Shaping a nanobody against a putative molybdenum carrier

The nanobody covered a mixed surface on a putative molybdenum carrier from Planctomycetia: a short, nonpolar strand, a loop bearing leucines and threonines, the start of a helix, and a neighbouring glycine-rich loop. All structures and effects on binding described here were computed, not measured.

The target sequence: MARLRKVVSGGQTGVDQAALRAARAAGIATGGWMPRRCLTEAGPRPDLADLYGLQATAAADYVERTRANVRDSDGTLWLGPGGSAGYRATLAAAEAHGRTWMVGTLGLTTVGHVVEWLDVHPIAVLNIAGNRESRCPGIGDRAERFLTALFRRLVAEGRTEARETG

The starting nanobody: QVQLQESGGGLVQAGGSLRLSCAASGTTVSTSIMGWYRQAPGKEREFVATIIVNVPPYYADSVKGRFTISRDNAKNTVYLQMNSLKPEDTAVYYCAVARILRSDDIYWGQGTQVTVSS

Co-folded model of the target and the binder:
Amino acid sequence: MARLRKVVSGGQTGVDQAALRAARAAGIATGGWMPRRCLTEAGPRPDLADLYGLQATAAADYVERTRANVRDSDGTLWLGPGGSAGYRATLAAAEAHGRTWMVGTLGLTTVGHVVEWLDVHPIAVLNIAGNRESRCPGIGDRAERFLTALFRRLVAEGRTEARETG
Amino acid sequence: QVQLQESGGGLVQAGGSLRLSCAASGTTVSTSIMGWYRQAPGKEREFVATIIVNVPPYYADSVKGRFTISRDNAKNTVYLQMNSLKPEDTAVYYCAVARILRSDDIYWGQGTQVTVSS
């Protein structure tokens, strides 16, 4: 059974940055793609790219890096309300690349359900996506709490690989 | 407005079966995360089962193999088939929904009583 080796995201405010913080705090390797110049809705963040090992695409739009993150992962977890352009682009990319995906809400979805999904689908590289902070104020903190609980359980149950340098 | 109405509870002997229904309005069950929770007197509400598109349903360990969550999209209804019932399954059972396409607010039904006699 594959163990979780790496968490990737798009580096955007909200869920993306929460995923990077939670994964790093749990000792799980991070990565992902950002738009050109490491763009977020809060402006360029090359500091996030340096800290979490993200790369920039050639394009400034978010769609190219969304497709790259889905393509370069084994599965995608979307956290928070759907129906946004980012949600549609994420699911379209998952379907186009034949990647598994799961949607979770931060109030009803359990950590146990996500763990079972990760077991059924051998996911070593997990892409985490969801709403940006400006669209869902407070989503980053809620996502970080959920993902911290998820990653703690995965580590405690021996379902992760430690970062190489440790 | 999202509203949920549970039904199908009642009194049943241990080893028996019941089927709970949760009829939804103001949301579409096929584009929602649906779940069942239960609360015994003097205890905290606990998770029972959840169903969402694209992944298998998930169950609490205490009910795995005995309970089955399902949905009927034409009737906009979610079910909980409860087999091999035990006295410890006695509780008020609540349906819950979170809409995937709108918000992550959680809506709860009024509950239906299930009583399992020994």

Residues are numbered sequentially along each chain, not by an antibody scheme. At the outset, the nanobody's CDR2 lay along the target's strand and helix, while CDR3 reached the target's P81, G82 and Y87. Side chains from CDR1, CDR3 and the framework gathered around the target's L108. Each round made one replacement in the parent sequence, meaning the best design up to that point.

The first round tried I106→Y in CDR3, which scored far below the parent sequence. The isoleucine had rested against the target's G107 and L108. With tyrosine, the nanobody could not be placed reliably, so it is only an inference that the ring was too bulky for this spot.

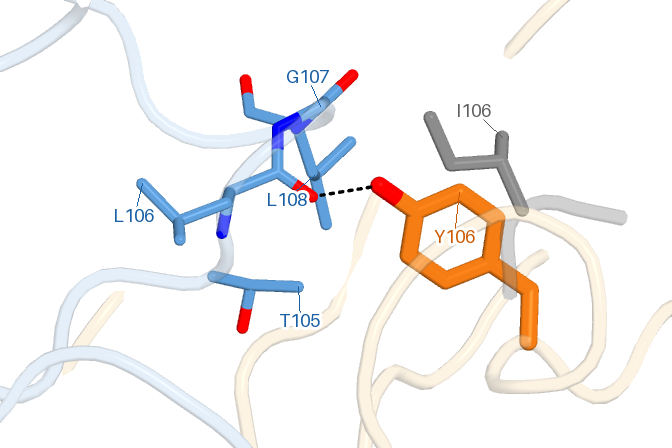
I106→Y beside the target's G107 and L108, with the old side chain in gray, the new one in orange and target residues in blue. These views use one predicted model apiece and draw its polar contacts as dashes; the text counts only contacts that most of the models share.

Y58→I, in CDR2, was expected to reduce affinity sharply. The tyrosine had covered G112, H113 and E116 on the target's helix, and the variant had no dependable binding position. Glycine leaves an open patch on a helix, which a flat ring may cover better than a branched side chain.

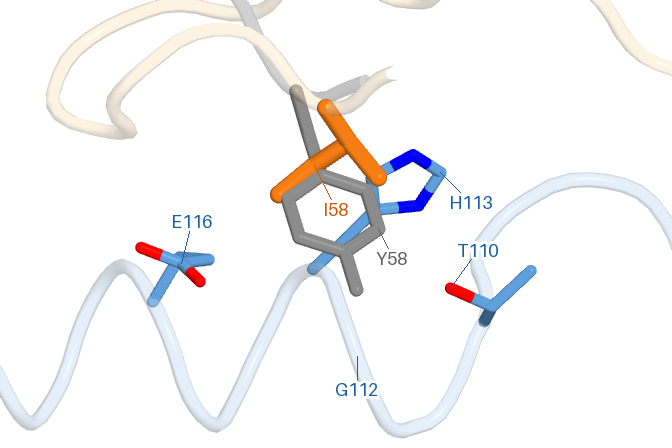
Y58→I with the target's T110, G112, H113 and E116.

Also in CDR2, T50→S scored far below the parent sequence. Serine exchanged threonine's packing against the target's H113 for a hydrogen bond. The nanobody's P56 gained contact with the target's V120, but its I52 and A98 parted from the target's V103 and L108, respectively. Threonine's methyl group may have helped seat the wider interface.

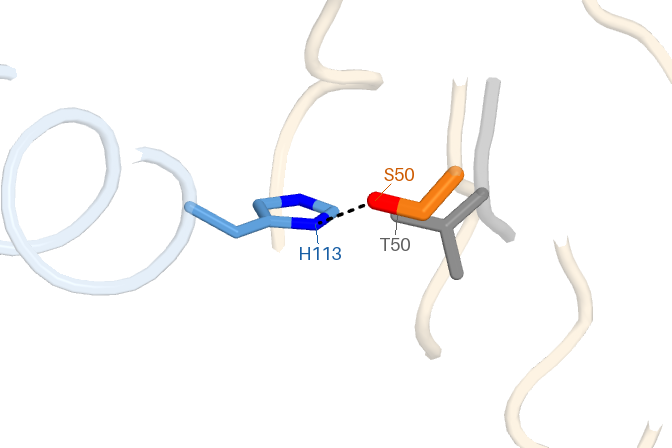
T50→S next to the target's H113.

The CDR3 replacement R102→I scored about level with the parent sequence and was not kept. Both side chains only grazed the target's P81, which probably explains why trading a charge for a hydrocarbon mattered so little.

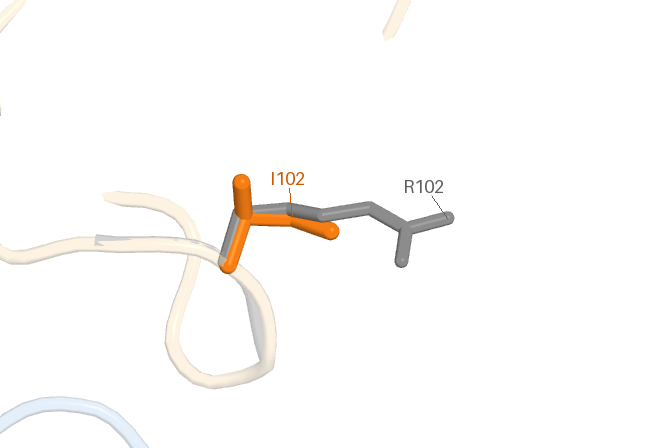
R102→I, with no target residue near enough to show.

With A98→I in CDR3, the design fell far below the parent sequence. Alanine had fitted against the target's T105 and L108, whereas isoleucine left the arrangement of the complex uncertain. A space that suited a methyl group plausibly had no room for three more carbons.

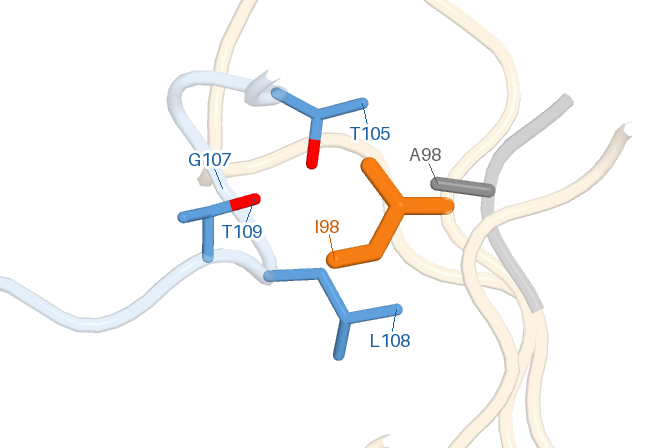
A98→I, laid onto the earlier design's pose, with the target's T105, G107, L108 and T109.

L101→I, again in CDR3, was expected to reduce affinity, so the starting design remained the parent sequence. Leucine had leaned on the ring of the target's Y87, while isoleucine merely brushed the target's G82 and G83. The two are equal in size, which suggests that the position of the branch mattered.

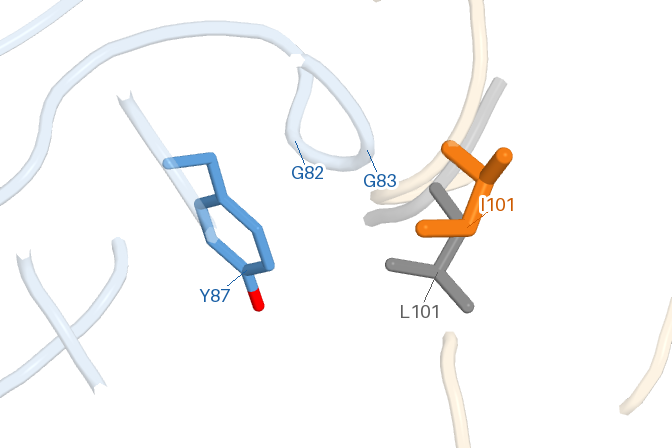
L101→I near the target's G82, G83 and Y87.

In CDR1, I33→T scored above the parent sequence and was carried forward. Isoleucine had touched the target's G104, T105 and L108. Threonine still packed against T105 and L108 and added a hydrogen bond to T105, although the nanobody's A98 lost its contact with that residue. A small branched side chain with a hydroxyl seems well matched to a loop offering both polar and greasy partners.

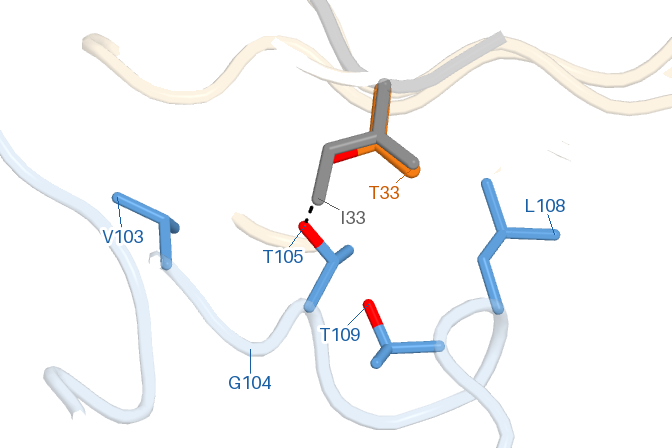
I33→T with the target's V103, G104, T105 and L108.

R99→N, in CDR3, was expected to enhance affinity and joined T33 in the parent sequence. Neither arginine nor asparagine made a lasting contact with the target, and elsewhere the nanobody's V55 came away from the target's W117. The contacts do not explain this gain.

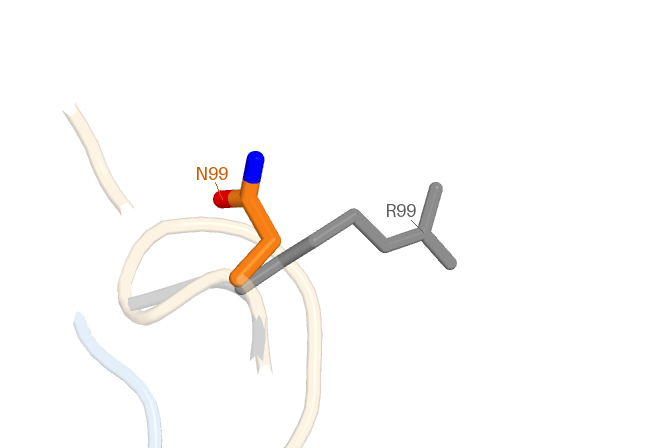
R99→N, with no target residue close enough to appear.

Next came Y58→N, which scored far below the updated parent sequence. In place of tyrosine's fit over the target's G112, H113 and E116, no trustworthy docking emerged. A short amide presumably could not supply the ring's broad surface.

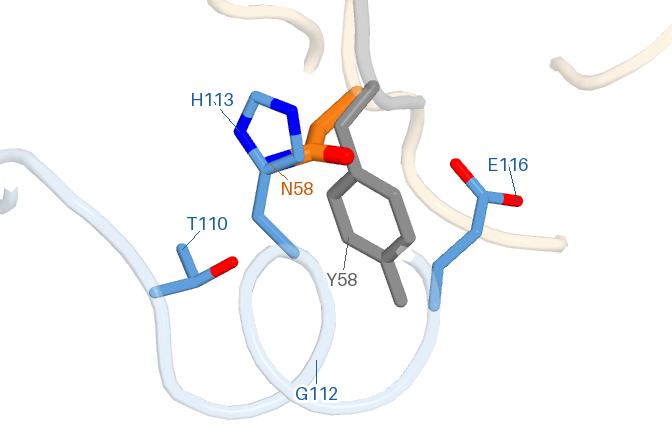
Y58→N, superimposed on the earlier design's pose, beside the target's G112, H113 and E116.

The CDR2 replacement I52→T scored above the parent sequence and was retained alongside T33 and N99. Isoleucine had packed against the target's V103, while threonine made only glancing contact with the target's H113. That hydrophobic contact was apparently dispensable, but its loss does not account for the improvement.

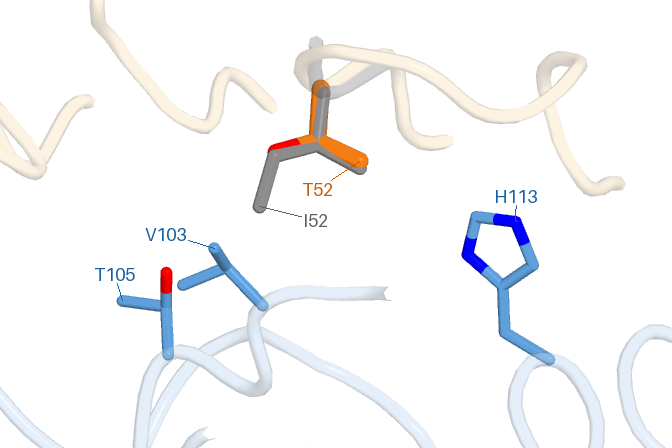
I52→T among the target's V103, T105 and H113.

Y58→Q was expected to reduce affinity greatly. Glutamine still lay against the target's G112, H113 and E116, and hydrogen-bonded to E116. The nanobody's T50, T52 and V55 also gained contacts with H113. However, its T33 lost both packing and hydrogen bonding to the target's T105, and its N54 stopped packing on the target's W101. Closer engagement with the helix may have come at the expense of the loop and strand.

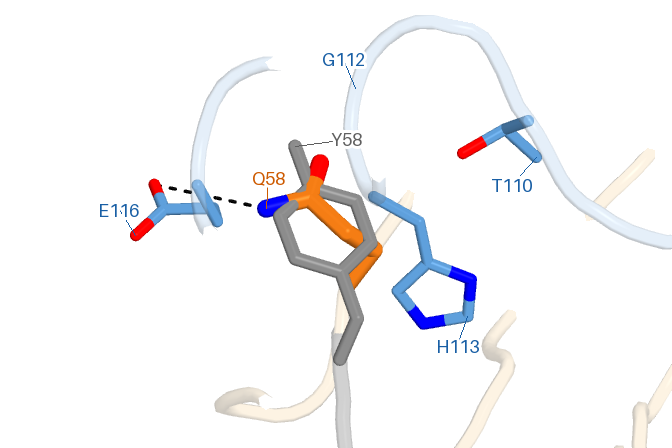
Y58→Q facing the target's T110, G112, H113 and E116.

In CDR3, S103→G left predicted affinity essentially unchanged, and the parent sequence kept its serine. Either residue only skimmed the target's P81, so there was probably little interaction to lose.

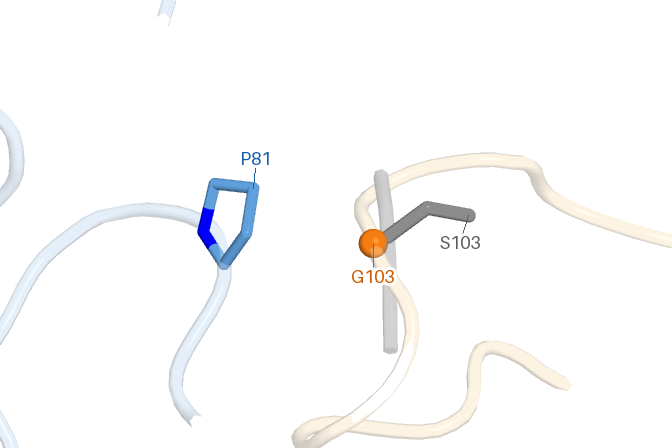
S103→G beside the target's P81.

The Y58→V variant scored far below the parent sequence. Valine reached the same target residues as tyrosine, G112, H113 and E116, but the nanobody shifted. Its T50 lost packing on the target's H113, and its V53 and N54 lost theirs on the target's W101. Bringing a shorter side chain onto the helix may have pulled the rest of CDR2 out of place.

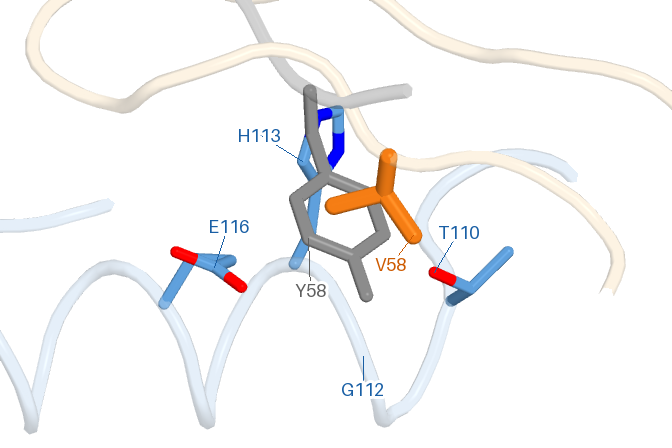
Y58→V against the target's G112, H113 and E116.

At the base of CDR3, A96→M was expected to reduce affinity by a wide margin. Alanine had by now been only just in touch with the target's L108. With methionine the nanobody moved, and the new side chain met the target's P44 instead. The framework residue Y37 lost its packing on the target's L108 and its hydrogen bond to that residue's backbone. The longer side chain probably could not fit the original arrangement.

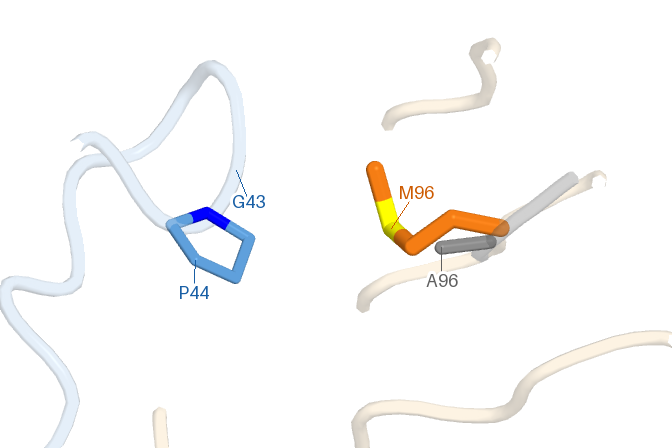
A96→M near the target's G43 and P44, with the old binder laid onto the new pose.

Y58→R scored far below the parent sequence. Arginine preserved tyrosine's helix contacts, adding a salt bridge to the target's E116 and a hydrogen bond to its T110. It also brought positive charge close to the target's R153. Meanwhile, the nanobody's V55 regained the target's W117, and its I100 left the target's Y87. Repulsion may have contributed, but every replacement at position 58 fared badly, so loss of the aromatic ring is the simpler shared explanation.

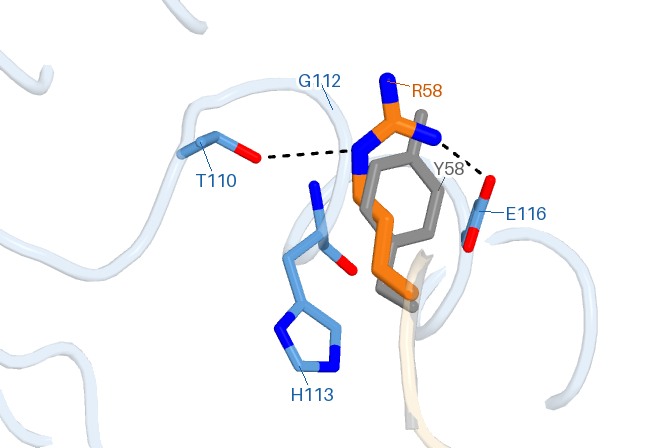
Y58→R with the target's T110, G112, H113 and E116.

D104→Q, in CDR3, scored on a par with the parent sequence and was not adopted. Aspartate had rested on the target's P81 and formed a salt bridge with its R142. Glutamine touched the target's G80 as well as P81 and hydrogen-bonded to R142, while the nanobody's I100 lost contact with the target's Y87. A neutral polar partner for that arginine appeared to be enough.

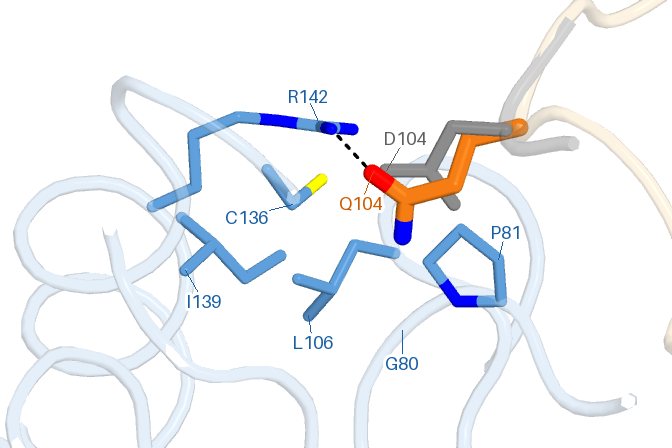
D104→Q with the target's G80, P81 and R142.

The best design overall combined I33→T, I52→T and R99→N. It scored far above the starting nanobody, and its interface was predicted with confidence.

Its sequence: QVQLQESGGGLVQAGGSLRLSCAASGTTVSTSTMGWYRQAPGKEREFVATITVNVPPYYADSVKGRFTISRDNAKNTVYLQMNSLKPEDTAVYYCAVANILRSDDIYWGQGTQVTVSS

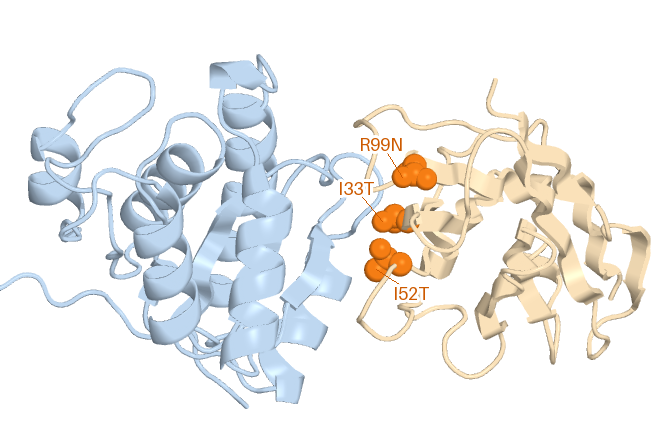
The final complex, with the target in pale blue, the nanobody in pale orange and the side chains that differ from the start as orange spheres.

On the target's helix, the predictions favor a binder with tyrosine at 58, spanning G112, H113 and E116, and threonine at 50 against H113. The binder's P56 backbone also hydrogen-bonded to that histidine, while its V53, N54 and V55 followed the target's strand at W101 and M102. Around the target's L108, the favored binder offers Y37, I106 and a threonine at 33 that can hydrogen-bond to the target's T105, with F47 nearby on the target's T110. In CDR3, it keeps the backbone bond from I100 to the target's G82, a leucine at 101 for the target's Y87, and aspartate or glutamine at 104 for the target's R142.

The predictions also prefer threonine at binder position 52 and asparagine at 99, for unclear reasons, and were indifferent to the replacements tried at 102 and 103. They argue against bulky substitutes for the alanines at 96 and 98, against tyrosine at 106, and against giving up the ring at 58, even for a new hydrogen bond or salt bridge.